# Lecture Notes: Designing a Nanobody Against a PqqD Family Protein

The target is a PqqD family protein from Paenibacillus.

Target sequence, possibly one domain of the protein: MLSNVVYSKNISWTLLSDSMFVFDEITNKMYLFKGLSRDFWLLIQNNSNISDVIKKLAETNNVEYTFMENKVVQITNKLVKKNLLIWS

Starting nanobody, numbered straight along the chain like the target: EVQLVESGGGLVQAGGSLRLSCAASGRPVILLYSGWFRQAPGKERTFVARISWSGSSTYYADSVKGRFTISRDNAKNTVYLQMNSLKPEDTAIYYCAASIYYSGRGDADYWGQGTQVTVSS

Predicted structure:
Amino acid sequence: MLSNVVYSKNISWTLLSDSMFVFDEITNKMYLFKGLSRDFWLLIQNNSNISDVIKKLAETNNVEYTFMENKVVQITNKLVKKNLLIWS
Amino acid sequence: EVQLVESGGGLVQAGGSLRLSCAASGRPVILLYSGWFRQAPGKERTFVARISWSGSSTYYADSVKGRFTISRDNAKNTVYLQMNSLKPEDTAIYYCAASIYYSGRGDADYWGQGTQVTVSS
């Protein structure tokens, strides 16, 4: 069942100003998250449930749930493909 | 890769009901949209219905509105099409389809093999 994600084990990150720098210790790749990707990443820290995160982001950004669902699902799939998130 | 398998097709009399199922398996990826297309003999494949991953957005072709209902059960990774008040013109091969992106062109990233629905008068 594809509904919860957590951070991958070998990932570290830091927030500098408004940018989130995420480092993969296995591949030595660094990623820069801004805006929605940054906010999504931070919310996962305290809530692994994707549907709950969609609701929170939609409320915070004053947008329809369906619009935010589209964005969050695409971000989730991308980050899982990059092994920055894993299904839990 | 993602695999889609339809079931539930068959022969039914006009006015009857059928429920189609589409089970997804393979690569663990969220399918943003899942849905159904159908193809009658000698005709082009046409859109029937689609549903977003959470179920928050559904859309139906005009020809089936009020008669067909799309739904999903994410615990089973399965999408359903409840077909009520069936008419002979609903006779077709029904294909499950799914996409990671919304294209708007009637395309999908993944397709099932199809299941035959035959509505007799």

Every structure and every binding outcome below is computed by a model that scores predicted interfaces; none is measured.

## Tryptophan 53 to aspartate

The first parent is the starting nanobody. Trp53 sits in its second binding loop (CDR2), but the model cannot place this parent reliably on the target, so no contact can be assigned to it. The swap trades a large aromatic side chain for a small, negatively charged one.

Once aspartate 53 is introduced, the binder becomes a weaker binder, by prediction. The placement is still unreliable, so the contacts offer no explanation. Losing a broad aromatic surface is one plausible cause. The parent stays as it was.

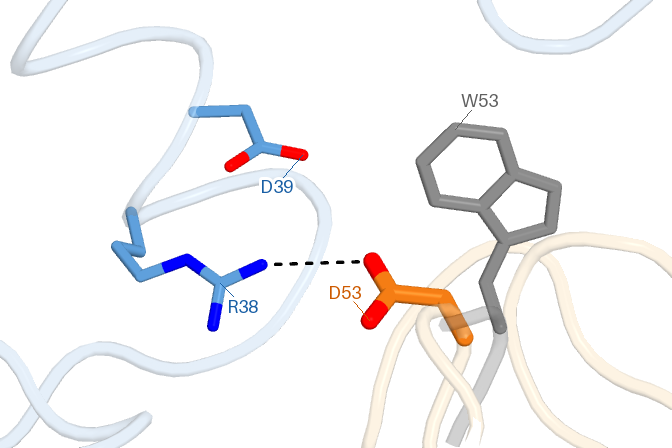
Close-up of tryptophan 53 to aspartate, the old binder laid onto the new pose, with the old side chain gray, the new one orange and the target's Arg38 and Asp39 blue. Here and below, any dashes link polar atoms that lie close in one sampled model; a bond that most other predictions lack is treated as absent in the text.

## Serine 57 to phenylalanine

Ser57 lies further along CDR2, and it too has no dependable contact in the parent. Here a small polar side chain becomes a bulky aromatic one.

When you put phenylalanine 57 into the binder, predicted affinity for the target falls. No reliable placement appears, so the reason stays open; the added bulk may simply not suit this position. The starting nanobody remains the parent.

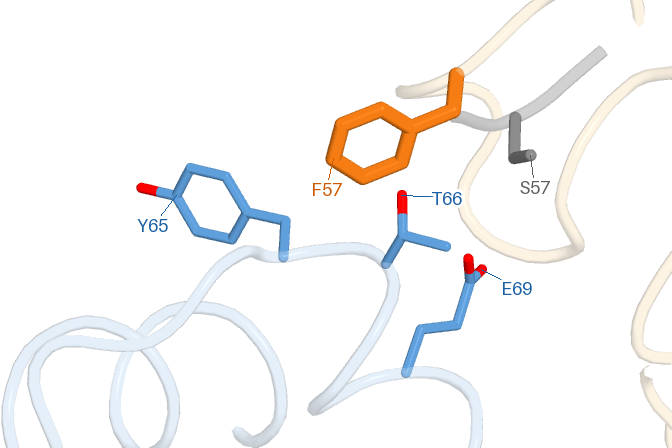
Close-up of serine 57 to phenylalanine, with the target's Tyr65, Thr66 and Glu69.

## Serine 52 to phenylalanine, isoleucine 100 to threonine, serine 103 to threonine

This mutant carries three swaps: one in CDR2, and two in the third binding loop (CDR3). None of the old residues has a contact we can trust.

What happens to predicted binding with this trio is that it goes up. The model now settles on a placement. Phe52 lies against the target's Thr66 and Glu69, Thr100 only grazes Val73, Gln74 and Asn77, and Thr103 has no lasting contact. The new aromatic surface at 52 probably helps, but the swaps arrive together, so none can claim the credit. This mutant becomes the parent.

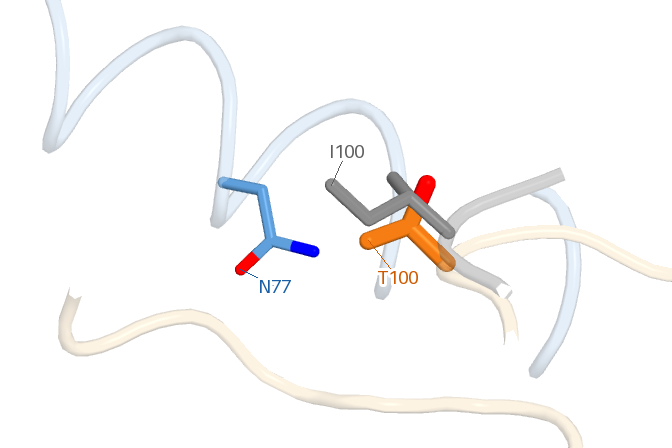
Close-up of isoleucine 100 to threonine, with the target's Asn77.

## Leucine 32 to isoleucine

Leu32 sits in the first binding loop (CDR1). In the new parent it nestles against the target's Glu69, Asn70 and Val73. Isoleucine is equally greasy and has the same number of atoms, but it branches differently.

The mutant bearing isoleucine 32 underperforms the parent in the predictions. The reliable placement is gone. Since greasiness and size barely change, the likely culprit is side-chain shape. The parent is kept.

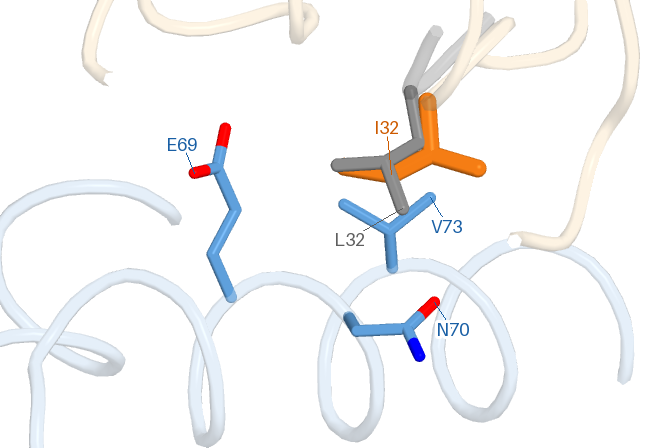
Close-up of leucine 32 to isoleucine, with the target's Glu69, Asn70 and Val73.

## Tryptophan 53 to tyrosine

We return to Trp53, now with contacts to examine. Its side chain rests on the target's Ile50, and its backbone hydrogen-bonds to Glu69. Tyrosine keeps an aromatic ring, but a smaller one with a hydroxyl group.

Once tyrosine 53 is introduced, the binder becomes a weaker binder, again by prediction. Neither contact can be assigned any longer. A smaller, more polar ring probably covers the greasy Ile50 less well. Trp53 stays in the parent.

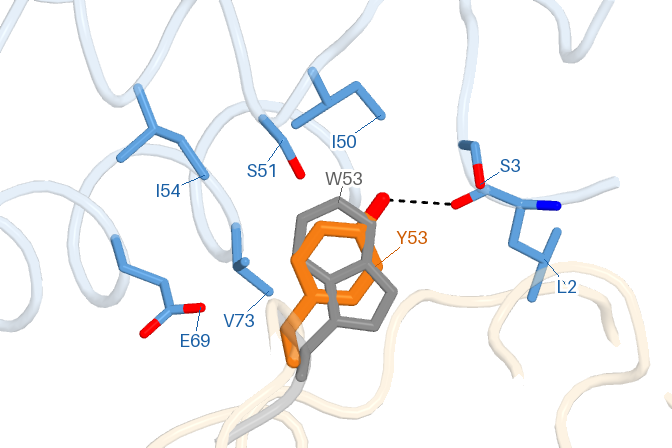
Close-up of tryptophan 53 to tyrosine, with target residues including Ile50, Ile54, Glu69 and Val73.

## Isoleucine 30 to lysine, leucine 32 to glycine, tyrosine 102 to threonine

Two of these swaps are in CDR1 and one is in CDR3. In the parent, Ile30 packs against the target's Val73 and Trp87, and its backbone hydrogen-bonds to Asn77. Leu32 covers Glu69, Asn70 and Val73. Tyr102 reaches Asn70 through a backbone hydrogen bond.

When you put these three swaps into the binder, predicted affinity for the target falls steeply. All the listed contacts lose their reliable placement. Putting a charge at 30 and removing the side chain at 32 both strip away greasy surface, a likely cause, though the trio cannot be divided into shares. The parent is unchanged.

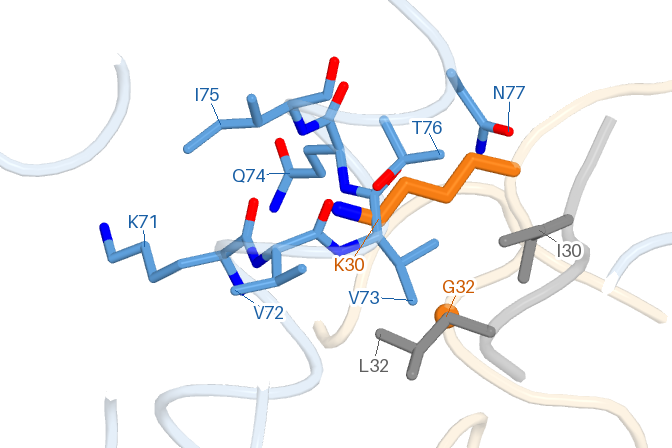
Close-up of isoleucine 30 to lysine and leucine 32 to glycine, the variant laid onto the earlier design's pose, with target residues including Val73, Gln74 and Asn77.

## Serine 54 to glycine

Ser54, in CDR2, packs on the target's Tyr65 and hydrogen-bonds to Glu69 through both its backbone and its side chain. Glycine has no side chain to offer.

What happens to predicted binding with glycine 54 is that it goes down. The backbone bond to Glu69 survives, but the side-chain bond and the packing on Tyr65 vanish. Nearby, Phe52 no longer packs on Glu69, and Ser56 loses its hydrogen bond to the same residue. The missing hydroxyl is the likely root. The parent keeps Ser54.

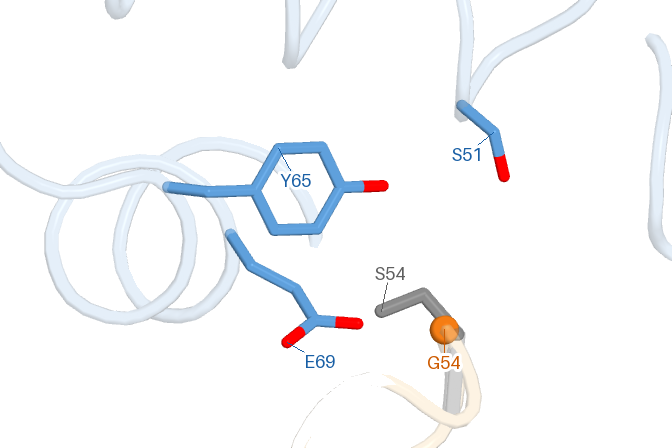
Close-up of serine 54 to glycine, with the target's Ser51, Tyr65 and Glu69.

## Proline 28 to serine, leucine 32 to isoleucine, serine 54 to aspartate

Pro28, in CDR1, packs on the target's Trp87 and hydrogen-bonds to it through its backbone. Leu32 and Ser54 make the contacts already described, with Glu69 common to both.

The mutant bearing these three swaps falls far behind the parent in the predictions, and none of the three positions keeps a dependable contact. Aspartate 54 would set a negative charge near the negative Glu69, so repulsion may contribute. Isoleucine 32 already lowers predicted binding alone, so the blame is shared at best. The parent carries on.

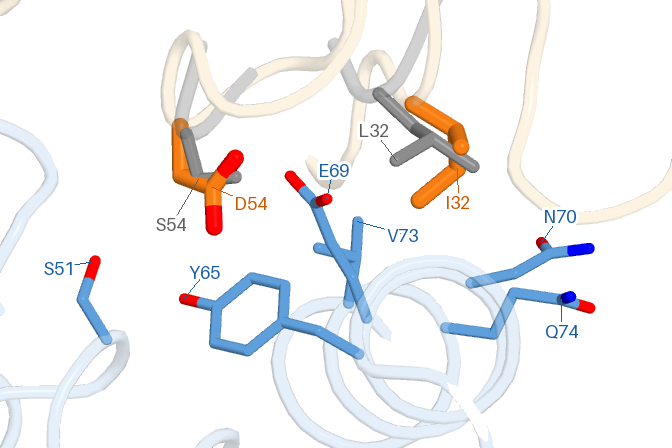
Close-up of leucine 32 to isoleucine and serine 54 to aspartate, the variant laid onto the earlier design's pose, with target residues including Tyr65, Glu69 and Val73.

## Serine 54 to lysine

Now position 54 receives the opposite charge, by itself. The old serine still packs on Tyr65 and hydrogen-bonds twice to Glu69. On charge alone, lysine might look like a natural partner for that glutamate.

Once lysine 54 is introduced, the binder becomes a much weaker binder, according to the model. No reliable contact remains. Lysine is far longer than serine, so it may not fit where the small residue does, whatever its charge. Ser54 stays.

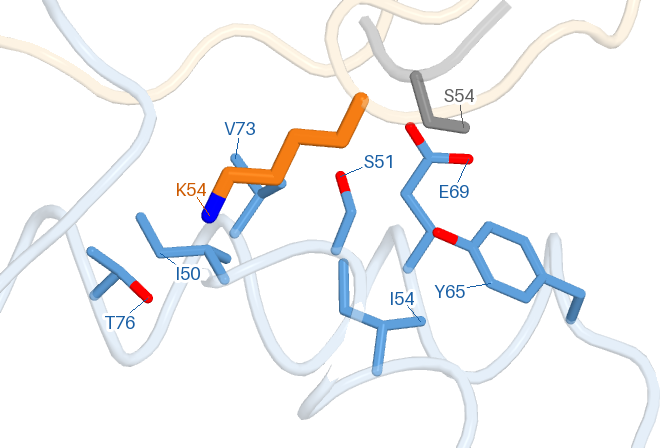
Close-up of serine 54 to lysine, the variant laid onto the earlier design's pose, with target residues including Ile50, Tyr65 and Glu69.

## Isoleucine 30 to glutamine

Ile30 is tested alone here. In the parent it packs on the target's Val73 and Trp87, with a backbone hydrogen bond to Asn77. Glutamine is polar but uncharged.

When you put glutamine 30 into the binder, predicted affinity for the target falls a long way. The contacts can no longer be placed. A polar side chain is probably a poor match for the greasy surface of Val73 and Trp87. The parent stands.

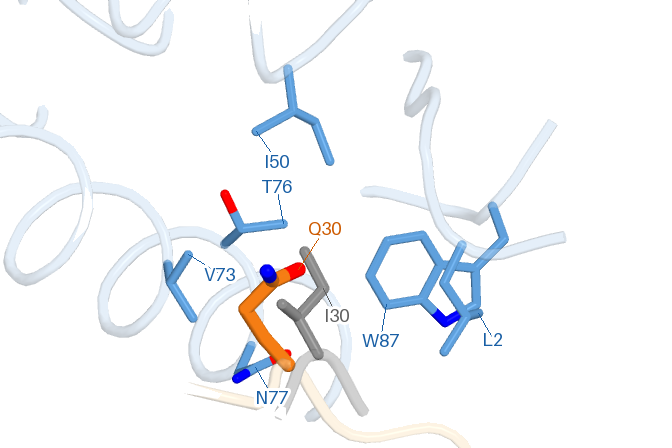
Close-up of isoleucine 30 to glutamine, the variant laid onto the earlier design's pose, with target residues including Val73, Asn77 and Trp87.

## Arginine 105 to aspartate

Arg105 sits in CDR3 and has no lasting contact with the target. The swap reverses its charge from positive to negative.

What happens to predicted binding with aspartate 105 is that it goes up by a large margin. Yet Asp105 has no lasting contact either; the one gain listed is elsewhere, where Val29 of CDR1 now packs on the target's Asn77. The contacts do not explain so large a change. The reversed charge may act indirectly, perhaps within the binder itself. This mutant is the new parent.

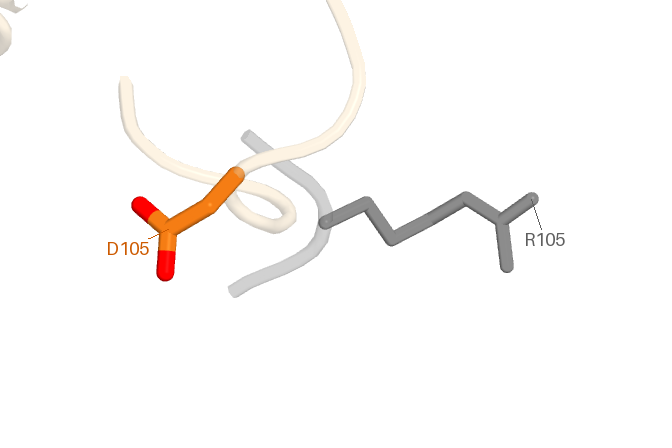
Close-up of arginine 105 to aspartate, with no target residue close enough to be drawn.

## Proline 28 to threonine, serine 34 to threonine, tyrosine 101 to serine

In the new parent, Pro28 keeps its backbone hydrogen bond to the target's Trp87. Ser34, also in CDR1, has no lasting contact, and Tyr101 in CDR3 packs on Gln74.

The mutant bearing this trio underperforms the parent in the predictions. Thr28 still makes its backbone bond and Ser101 still packs on Gln74, while Thr34 touches nothing steadily. The contacts therefore don't account for the drop, and the trio doesn't show which swap matters. The parent is retained.

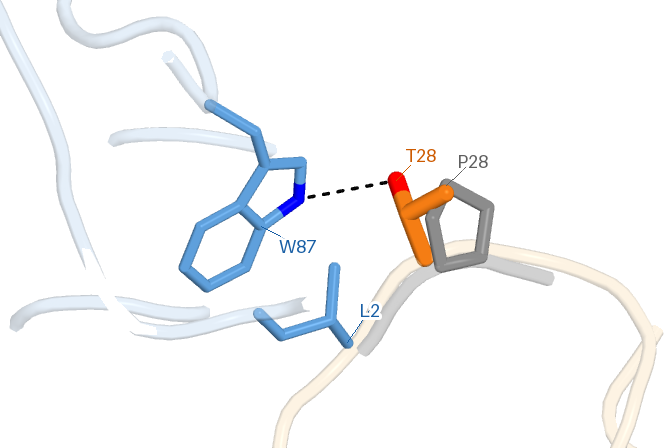
Close-up of proline 28 to threonine, with the target's Leu2 and Trp87.

## Proline 28 to threonine

This mutant takes one swap from that trio. Pro28's recorded contact is its backbone hydrogen bond to Trp87.

Once threonine 28 is introduced alone, the binder becomes a weaker binder, by prediction. The bond to Trp87 persists, and there are even gains: the binder's Arg27 packs on the target's Leu2, and Trp53 on Ser3. Extra contacts evidently don't guarantee a better prediction. Losing proline's rigidity may matter, though the contacts can't confirm it. Pro28 remains.

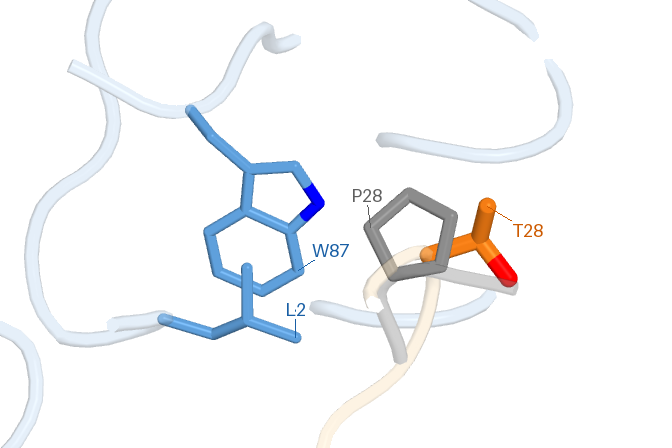
Close-up of proline 28 to threonine made alone, with the target's Leu2 and Trp87.

## Serine 34 to threonine

Another member of the trio is now tried alone. Ser34 has no lasting target contact, and threonine differs from it only by an added methyl group.

When you put threonine 34 into the binder, predicted affinity for the target falls sharply, and the reliable placement is lost. The extra bulk may disturb the binder's own packing. That leaves a puzzle, since the trio with the same swap kept its placement. The parent keeps Ser34.

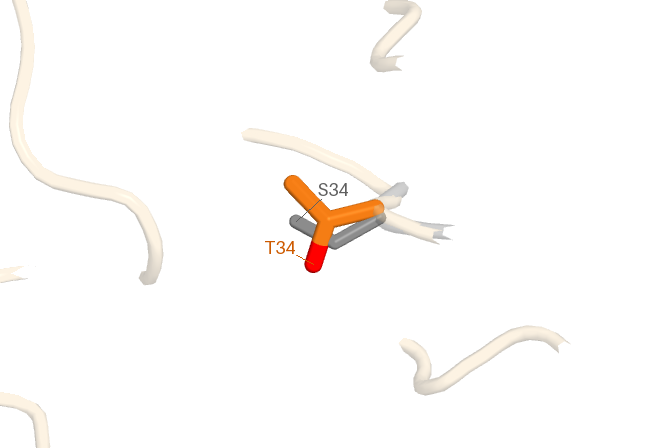
Close-up of serine 34 to threonine, the variant laid onto the earlier design's pose, with no target residue close enough to be drawn.

## Tryptophan 53 to phenylalanine

In the current parent, Trp53 packs on the target's Ile50. Phenylalanine is aromatic and greasy, but smaller.

What happens to predicted binding with phenylalanine 53 is that it goes down, and by a lot. Phe53 gains a backbone hydrogen bond to Glu69 but no longer packs on Ile50. Ile30 picks up Thr76, while Val29 loses Asn77, Tyr101 loses Gln74 and Tyr102 loses its backbone bond to Asn70. The smaller ring probably can't fill tryptophan's place. The parent holds.

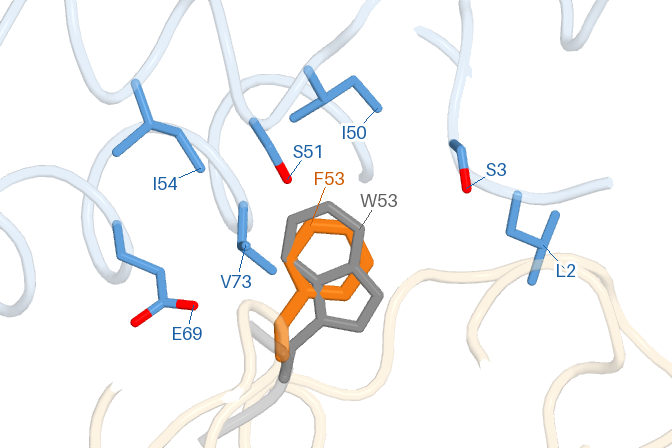
Close-up of tryptophan 53 to phenylalanine, with target residues including Ile50, Ile54, Glu69 and Val73.

## Proline 28 to threonine, tyrosine 101 to serine, glycine 106 to phenylalanine

Pro28 and Tyr101 make their usual contacts with Trp87 and Gln74. Gly106, in CDR3, has no lasting contact, and the swap gives it a large aromatic side chain.

The mutant bearing these swaps does far worse than the parent in the predictions. Thr28 now only brushes Leu2, Val80 and Trp87, Ser101 still packs on Gln74, and Phe106 finds no steady partner. Bulk at 106 may disturb the loop, but only the threonine 28 swap has been seen alone, where it also lowers predicted binding. The parent is unchanged.

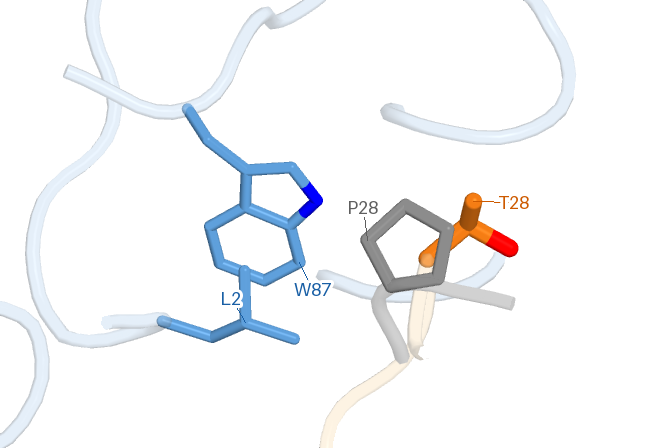
Close-up of proline 28 to threonine in this three-swap mutant, with the target's Leu2 and Trp87.

## Proline 28 to leucine, serine 54 to alanine, serine 57 to glycine

Pro28 has its backbone bond to Trp87, Ser54 its packing on Tyr65 and paired hydrogen bonds to Glu69, and Ser57 a glancing touch on Thr66.

Once these three swaps are introduced, the binder becomes a far weaker binder, by prediction, with no dependable contact at any of the three positions. Alanine 54 lacks the hydroxyl that could bond to Glu69, a likely contributor, but the swaps are not separated. The parent stays in place.

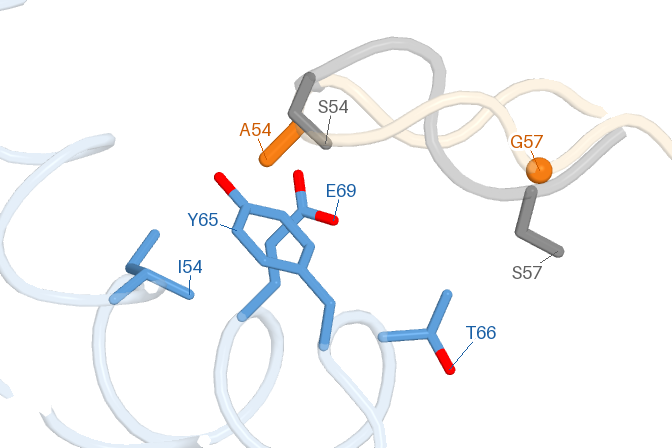
Close-up of serine 54 to alanine and serine 57 to glycine, the variant laid onto the earlier design's pose, with the target's Ile54, Tyr65, Thr66 and Glu69.

## The best design

The overall best is the last parent, which carries phenylalanine 52, threonine 100, threonine 103 and aspartate 105. It is predicted to bind far better than the starting nanobody, and the model has moderate confidence in its interface.

Best design sequence: EVQLVESGGGLVQAGGSLRLSCAASGRPVILLYSGWFRQAPGKERTFVARIFWSGSSTYYADSVKGRFTISRDNAKNTVYLQMNSLKPEDTAIYYCAASTYYTGDGDADYWGQGTQVTVSS

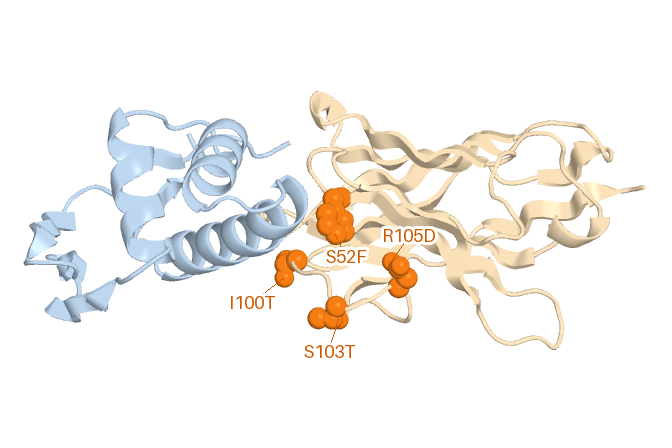
The whole final complex, with the target pale blue, the binder pale orange and the side chains that differ from the start shown as orange spheres.

## What this target wants from a binder

The predicted site is mostly helical, with Trp87 on a strand beside it. From CDR1, the predictions favor greasy side chains: isoleucine at 30, against Val73 and Trp87, and leucine at 32, against Glu69, Asn70 and Val73. Avoid polar or charged residues at 30, and don't assume isoleucine can replace leucine at 32.

From CDR2, they favor tryptophan at 53, over Ile50; aspartate, tyrosine and phenylalanine all do worse there. They favor a small side chain with a hydroxyl at 54, where serine meets Tyr65 and Glu69. Glycine and lysine each lower predicted binding alone, while aspartate and alanine fail only in company. Phenylalanine at 52 looks useful beside Thr66 and Glu69, but it was never tested apart from its partners.

Some positions matter without an obvious contact. Aspartate at 105 is strongly favored over arginine, and serine at 34 over threonine. Proline at 28 is favored over threonine; serine and leucine there were tried only alongside other swaps. The separate effects of the swaps at 100, 101, 102, 103 and 106 remain unknown. Keep the contacts that hold the site together, and be wary of judging a swap by its contact list alone.